Nanobody edits at a modelled interface with an AsnC-family regulator

The target is an AsnC-family transcriptional regulator from Paracoccaceae, possibly a single domain of it. Its binding site combines helical surface, a loop and the edge of a strand. All structures here are models, and outcomes reflect predicted interface quality rather than measured affinity.

Target sequence: MNCVFVQFRCIPGTTYDVAAAIYDREVVSELYSTSGEYDLIAKVYIPEGEDVGHYLTENLFDVPGISRTLTTMTFKAF

Starting nanobody: QVQLVESGGGSVQAGGSLRLSCAASGYLSSDYVLGWFRQAPGKEREGVAALRTSNGRTYYADSVKGRFTVSLDNAKNTVYLQMNSLKPEDTALYYCAARELIPLSSTDYEPKYYWGQGTQVTVSA

The predicted pose of the binder on its target:
Amino acid sequence: MNCVFVQFRCIPGTTYDVAAAIYDREVVSELYSTSGEYDLIAKVYIPEGEDVGHYLTENLFDVPGISRTLTTMTFKAF
Amino acid sequence: QVQLVESGGGSVQAGGSLRLSCAASGYLSSDYVLGWFRQAPGKEREGVAALRTSNGRTYYADSVKGRFTVSLDNAKNTVYLQMNSLKPEDTALYYCAARELIPLSSTDYEPKYYWGQGTQVTVSA
Repeated sequence: MNCVFVQFRCIPGTTYDVAAAIYDREVVSELYSTSGEYDLIAKVYIPEGEDVGHYLTENLFDVPGISRTLTTMTFKAF
Repeated sequence: QVQLVESGGGSVQAGGSLRLSCAASGYLSSDYVLGWFRQAPGKEREGVAALRTSNGRTYYADSVKGRFTVSLDNAKNTVYLQMNSLKPEDTALYYCAARELIPLSSTDYEPKYYWGQGTQVTVSA
């Protein structure tokens, strides 16, 4: 099962609310606040047969307060 | 392309109610997250409540759950915020916001936000 990592930038002041909403969707395996250009990073396992872009849009990206995302595809877990 | 006009702000005593309206004009046939943010003087903007137009899914900040209700009138392209049991801490400039939800087609996604000018809500003790 392959995973992707999604970084979220949030409208200033909204990061905790966005994180709570993302967590409540019950589709992320891990969620962290981070330093740098983005505010949050999520580890997401994409179900077999799902389109990555569609899955993320329908389950995560409709959370209010998200201002930018970066999705990192992976090749191999070590 | 999307223009948002808020109304319904004003002054009320604690425990009172207000209903904010946000009329959207322009093209709104695509999938949007419509909602409300607020900002008090000297504080950061915070999310209050939102609704996704395609499926009606709602979001509420913990501080307003049970007291505020967001709803949409599709015929009028108007989103409402019913605010009950108001507290002095709810005093802020309330902004209507619309964000288009476009299916992810690349690794980098930056949704466009449209903002109203804001309507003031003041809750006195």

Numbering is sequential along each chain, not an antibody scheme. Edits are always in the nanobody, and each mutant is built on and compared with the best design so far, called the reference. Initially, CDR3 runs along target Ser67 to Thr71, while CDR2 and the framework meet the loop around target Asp62 and Pro64.

Mutant 1 has lysine in place of Tyr59 and histidine in place of Asp108, and is strongly disfavored by the calculation. In the reference, Tyr59 of CDR2 hydrogen-bonds to target Arg25 and Asp62 and rests on Val63 and Pro64, while Asp108 of CDR3 forms a salt bridge with target Arg68. The mutant cannot be placed reliably, so the loss of either ring or charge could be responsible.

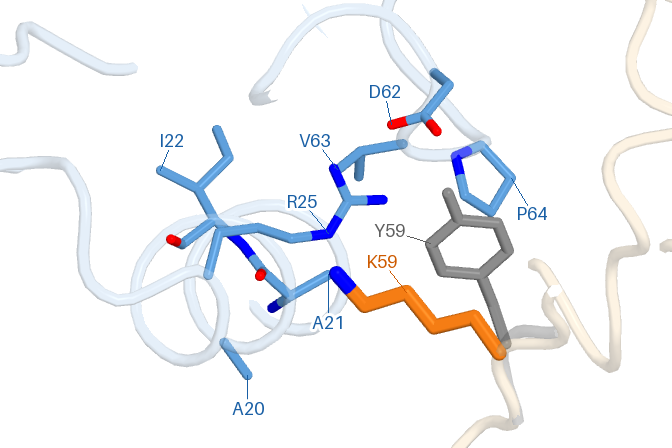
Lysine in place of Tyr59, overlaid on the earlier pose near target Arg25, Asp62 and Pro64, with the old side chain gray, the new one orange and target residues blue. Only one of the repeated predictions is pictured each time, with dashes for its possible hydrogen bonds; the text follows the consensus of the predictions, so the two can differ.

Mutant 2, with histidine in place of Tyr109 and methionine in place of Pro111, ranks higher. His109 preserves the packing on target Phe61 and the backbone pairing with Thr69. Where proline only leaned on target Ser67, methionine hydrogen-bonds to it through the backbone and reaches Phe61 and Ile66. Proline lacks an amide hydrogen, so replacing it plausibly extends the strand pairing, although neither edit is tested alone. Both are carried forward.

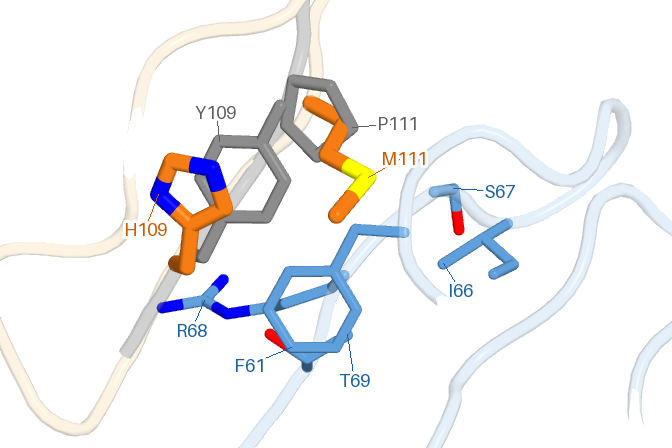
Histidine in place of Tyr109 and methionine in place of Pro111, beside target Phe61, Ile66, Ser67 and Thr69.

With glutamine in place of Pro103 and leucine in place of His109, mutant 3 ranks far lower. Leucine retains the contacts with target Phe61 and Thr69, and position 103 gives up only a glancing touch on target Thr57. Nanobody Leu101 also leaves that threonine, but such small changes do not readily explain the drop.

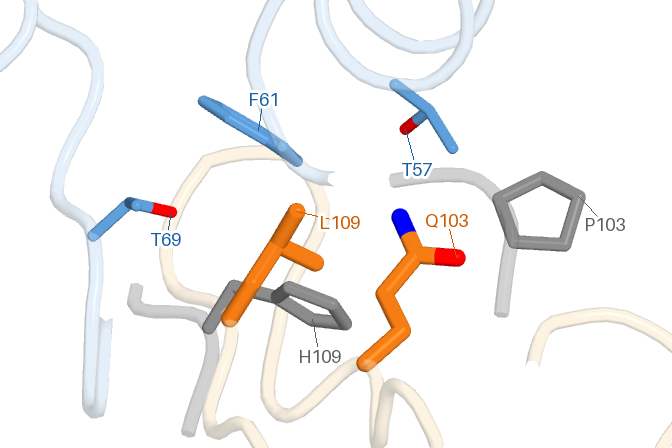
Leucine in place of His109 and glutamine in place of Pro103, with target Thr57, Phe61 and Thr69.

Mutant 4 carries serine in place of Thr107, tyrosine in place of His109 and isoleucine in place of Met111. The modelled interface deteriorates sharply. Backbone pairing with the target strand survives, and tyrosine adds contact with target Thr57. Isoleucine, however, touches target Arg68 and misses Phe61, perhaps because a branched side chain lacks methionine's reach.

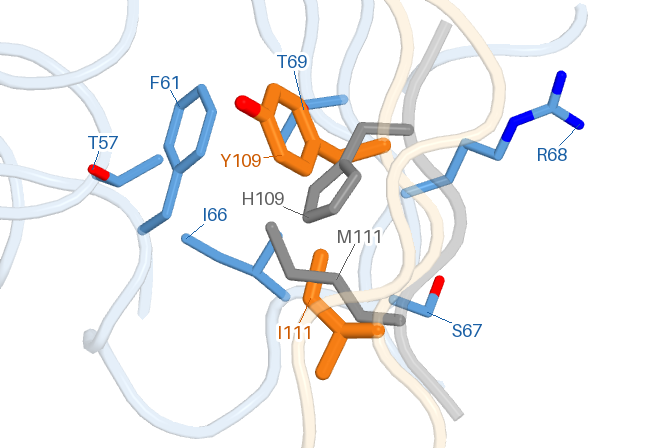
Isoleucine in place of Met111 and tyrosine in place of His109, near target Thr57, Phe61, Ile66 and Arg68.

Tyrosine in place of Leu101 and serine in place of Thr107, in mutant 5, are together predicted to be very harmful. Tyr101 keeps leucine's packing on target Thr57, Phe61 and Asp62 and adds a hydrogen bond to the Thr57 backbone, while Ser107 still pairs with target Thr71. Nanobody His109 loses its contact with Phe61, which may indicate crowding by the larger ring.

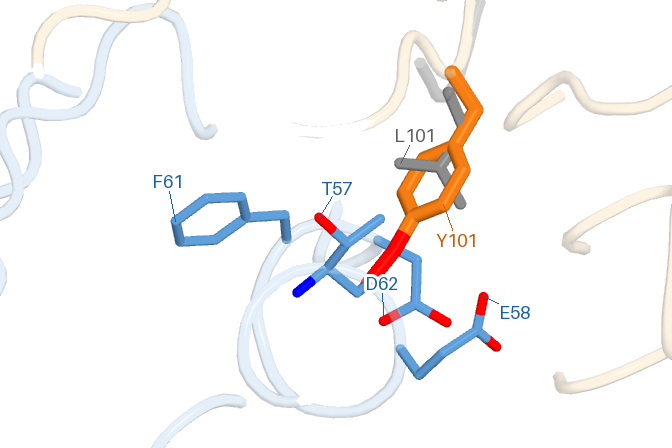
Tyrosine in place of Leu101, among target Thr57, Glu58, Phe61 and Asp62.

Mutant 6 combines valine in place of Tyr32, tyrosine in place of His109 and glutamine in place of Met111, and ranks much lower. Position 32 has no lasting target contact in either form, and Tyr109 again reaches target Thr57. Glutamine keeps the backbone bond to target Ser67 but loses Phe61, and nanobody Arg99 lets go of the target backbone at Val63 and Ile66. A polar amide may be a poor substitute for methionine here.

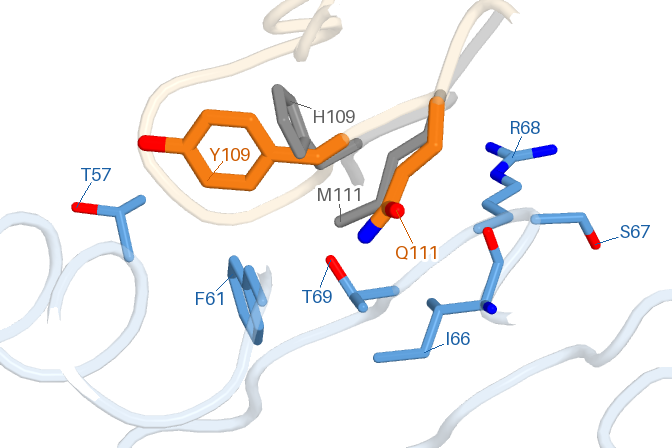
Glutamine in place of Met111 and tyrosine in place of His109, with target Thr57, Phe61, Ile66 and Ser67.

The calculation strongly disfavors mutant 7, which has glycine in place of Ala50 and leucine in place of Tyr113. In the reference, Ala50 touches target Pro64, and Tyr113 lies against target Ile11 while hydrogen-bonding to the backbone of Gly65 and Ile66. No dependable pose emerges for the mutant. Leucine offers neither ring nor hydroxyl, a likely cost, though glycine may contribute.

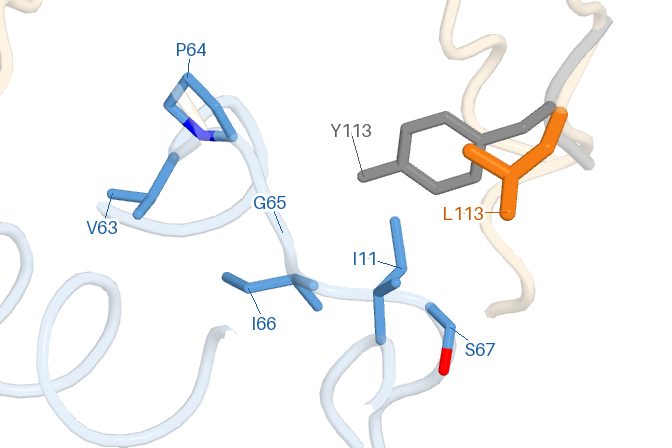
Leucine in place of Tyr113, by target Ile11, Gly65 and Ile66.

Mutant 8 has threonine in place of Ile102, tyrosine in place of Glu110 and phenylalanine in place of Tyr113. It ranks lower. Positions 102 and 110 only graze the target before and after. Phenylalanine preserves the packing on target Ile11, Gly65 and Ile66 but loses the hydrogen bonds, suggesting that the hydroxyl matters. Nanobody His109 also slips off target Phe61.

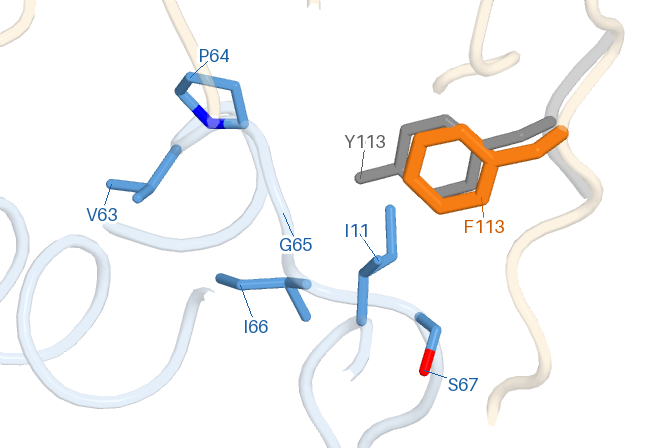
Phenylalanine in place of Tyr113, against target Ile11, Gly65, Ile66 and Ser67.

In mutant 9, with phenylalanine in place of Leu104, glycine in place of Asp108 and aspartate in place of Tyr113, the modelled interface deteriorates greatly. Phe104 still covers target Gly53 and Phe61 and reaches Thr71, but its backbone bond to Thr57 is gone. Glycine forfeits the salt bridge with target Arg68, and Asp113 scarcely reaches target Ile66. These losses probably compound one another.

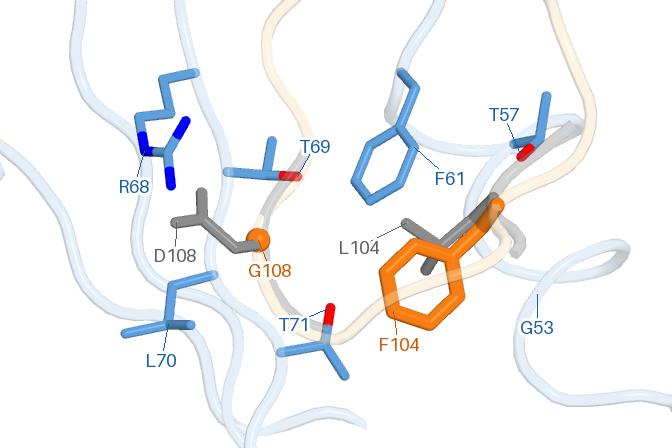
Phenylalanine in place of Leu104 and glycine in place of Asp108, near target Gly53, Phe61, Arg68 and Thr71.

Mutant 10 introduces alanine in place of Leu104, phenylalanine in place of Asp108 and arginine in place of His109. The combination is predicted to be harmless, ranking about level with the reference, which is retained. Positions 104 and 109 lose target Phe61 but keep their backbone bonds. Phe108 trades the salt bridge for packing on target Arg68 and Leu70, and nanobody Glu110 now pairs with Arg68, possibly compensating.

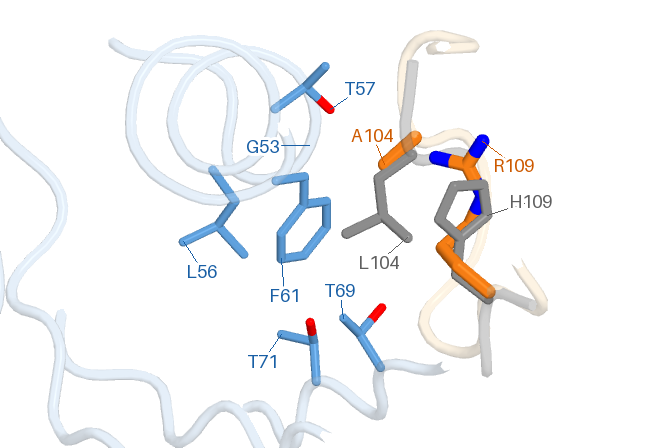
Alanine in place of Leu104 and arginine in place of His109, with target Gly53, Thr57, Phe61 and Thr69.

Mutant 11, with arginine in place of Val33 and tyrosine in place of His109, is heavily disfavored. In CDR1, packing on target Asp62 becomes a salt bridge, while Tyr109 keeps histidine's contacts and adds target Thr57. Nanobody Arg52 and Arg57 already serve Asp62 in the starting model, so another arginine may crowd like charges together. The apparent gains leave the cause uncertain.

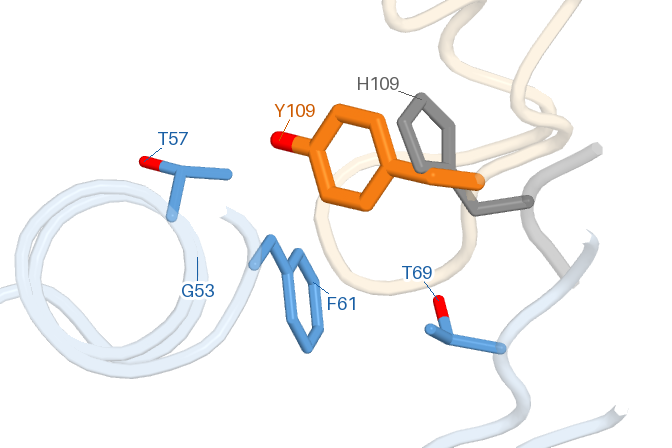
Tyrosine in place of His109, beside target Thr57, Phe61 and Thr69.

Mutant 12 has lysine in place of Arg99, isoleucine in place of Leu101 and glutamate in place of Asp108. The modelled interface improves. Lysine keeps arginine's bonds to the target backbone at Phe61 and Val63, drops the one to Ile66 and packs on Asp62. Ile101 still covers target Thr57, Phe61 and Asp62, and Glu108 still pairs with target Arg68. These conservative edits may refine the fit, though none can be singled out, and all enter the reference.

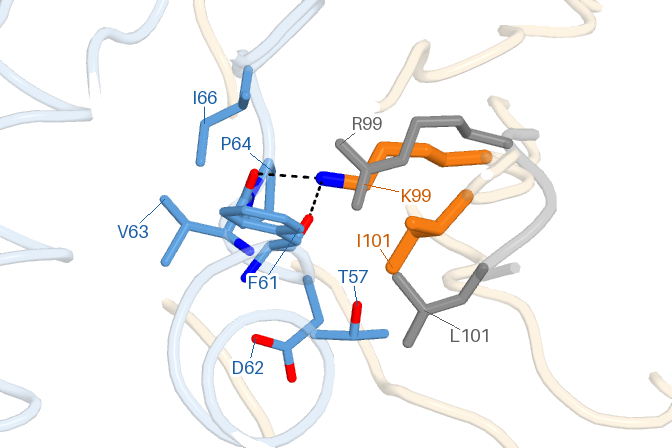
Lysine in place of Arg99 and isoleucine in place of Leu101, near target Thr57, Phe61, Asp62 and Val63.

Alanine in place of Lys99, leucine in place of Ile101 and glycine in place of Glu108 give mutant 13, which ranks far lower. Alanine cannot reach the target loop, glycine abandons target Arg68, and the nanobody shifts, leaving Leu101 just brushing target Gly53. Since leucine fitted in earlier references, the two truncations are the likelier cause.

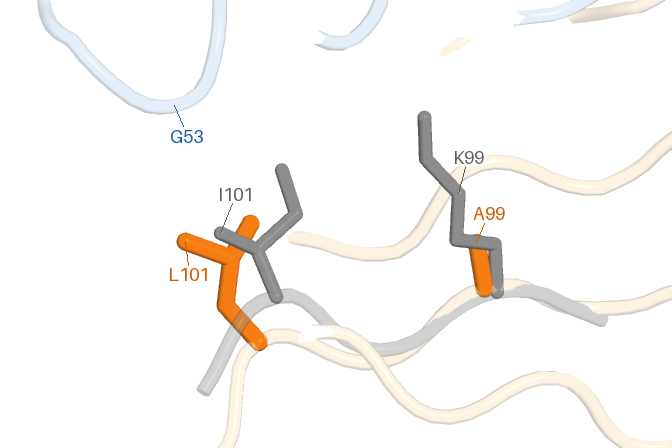
Alanine in place of Lys99 and leucine in place of Ile101, with the old binder overlaid on the new pose near target Gly53.

Mutant 14 pairs valine in place of Tyr32 with glutamine in place of Lys99, and is favored by the calculation. Position 32 remains clear of the target. Glutamine keeps the hydrogen bond to the target Phe61 backbone but gives up Val63 and Asp62. The contacts do not account for the gain, though a neutral donor may be easier to bury than a charged one. Both edits are kept.

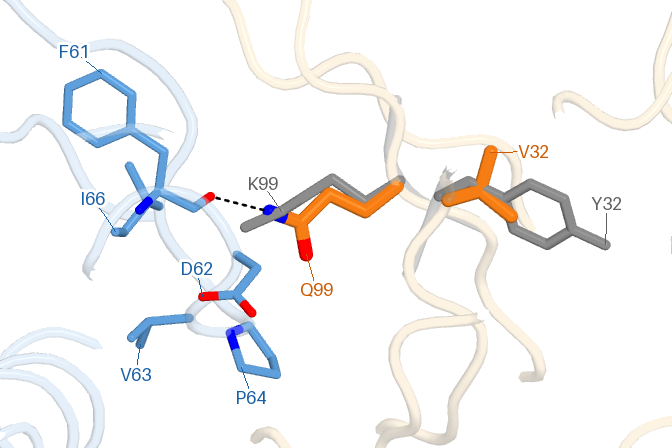
Glutamine in place of Lys99 and valine in place of Tyr32, with target Phe61, Asp62 and Val63.

Mutant 15 carries methionine in place of Arg52, aspartate in place of Glu108 and phenylalanine in place of Tyr113, a set predicted to be very harmful. Methionine still touches target Asp62 but loses arginine's salt bridges to it and Glu58, along with bonds to the nearby backbone. Phe113 again packs without hydrogen bonding. Asp108 maintains the bridge to target Arg68, so the other two edits are more suspect.

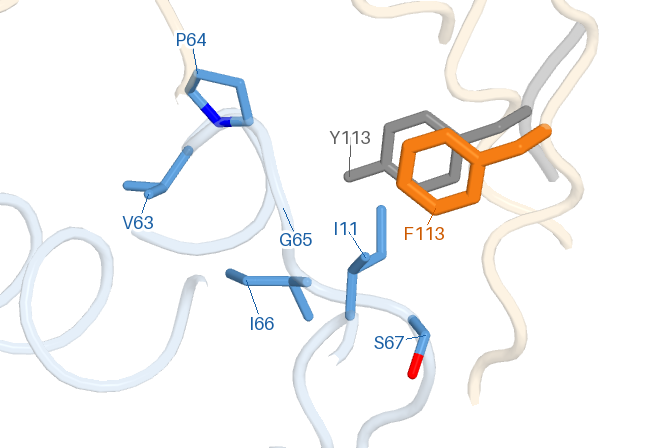
Phenylalanine in place of Tyr113, near target Ile11, Gly65, Ile66 and Ser67.

With lysine in place of Ala50, tyrosine in place of Arg52 and leucine in place of Tyr113, mutant 16 ranks much lower. Where alanine grazed target Pro64, lysine bridges to Asp62 but approaches the like-charged Arg25. Tyr52 offers only neutral hydrogen bonds and packing to target Glu58 and Asp62. Leu113 leaves target Ile11, Gly65 and Ile66 for Pro64. The new salt bridge apparently cannot offset these changes.

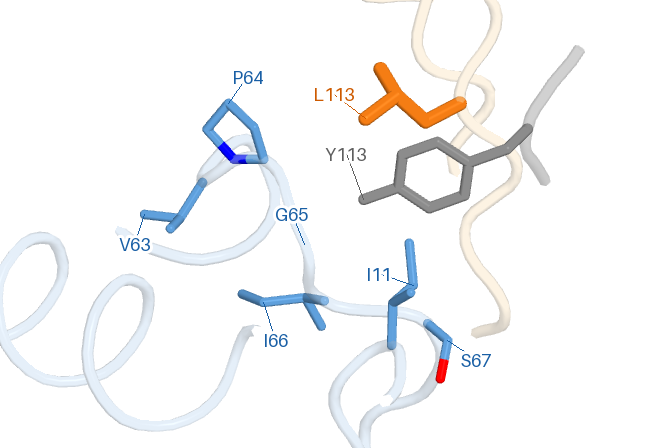
Leucine in place of Tyr113, with target Ile11, Pro64, Gly65 and Ile66.

Mutant 17 has tyrosine in place of His109, glutamate in place of Met111 and tryptophan in place of Tyr113, and is disfavored. Position 109 keeps its contacts. Glutamate loses packing on target Arg68 and Thr69 and sets a charge against Phe61 and Ile66, which is probably costly. Tryptophan stays on target Ile11 and bonds to the Ile66 backbone, but no longer to that of Gly65.

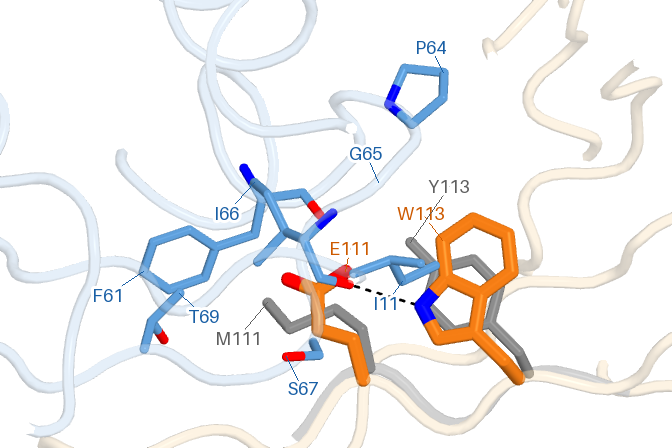
Glutamate in place of Met111 and tryptophan in place of Tyr113, among target Ile11, Phe61, Gly65 and Ile66.

The modelled interface deteriorates steeply in mutant 18, which has lysine in place of Asn55 and tryptophan in place of Glu108. Lysine turns a faint contact with target Glu58 into a salt bridge, while tryptophan exchanges the bridge to target Arg68 for packing on it and Leu70. Unlike in mutant 10, nanobody Glu110 gains no replacement bridge, which may explain the difference.

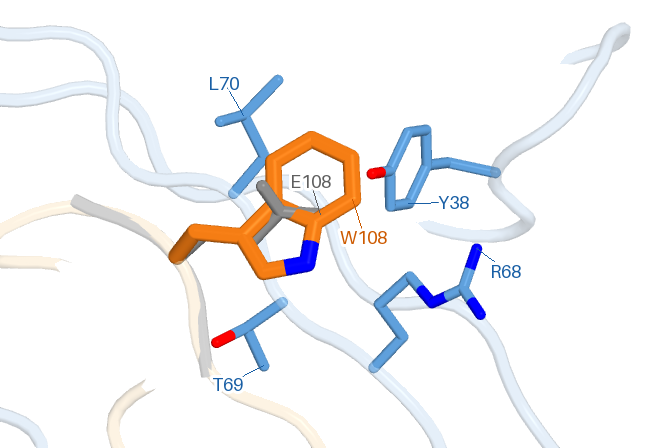
Tryptophan in place of Glu108, beside target Arg68 and Leu70.

Mutant 14 is the best design overall, ranking far above the start with a confidently predicted interface. Its changes are Val32, Gln99, Ile101, Glu108, His109 and Met111.

Final nanobody: QVQLVESGGGSVQAGGSLRLSCAASGYLSSDVVLGWFRQAPGKEREGVAALRTSNGRTYYADSVKGRFTVSLDNAKNTVYLQMNSLKPEDTALYYCAAQEIIPLSSTEHEMKYYWGQGTQVTVSA

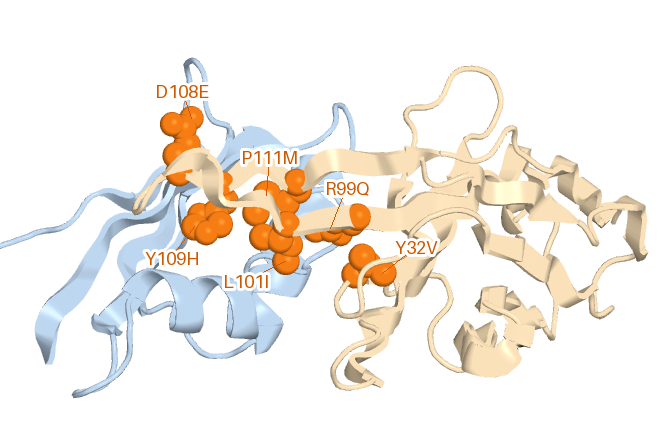
The whole final complex, with the target pale blue, the nanobody pale orange and side chains that differ from the start as orange spheres.

Against this target, the predictions favor a CDR3 whose backbone at 107, 109 and 111 pairs with target Thr71, Thr69 and Ser67. Around target Phe61, they favor an aliphatic residue at 101, histidine at 109, flexible methionine at 111 and a long hydrogen-bond donor such as glutamine at 99. Tyr113 supplies a ring for target Ile11 and a hydroxyl for the loop backbone, and every mutant replacing it ranks lower. Nanobody Arg52 complements target Glu58 and Asp62, Tyr59 covers target Ala21 and Pro64, and an acid at 108, or perhaps 110, balances target Arg68.

The predictions discourage truncating position 99, leaving target Arg68 unpaired, putting proline or a polar side chain at 111, and adding positive charge at 33, 50, 55 or 59, even where a new salt bridge forms. Because every mutant combines edits, these preferences remain inferences about individual positions.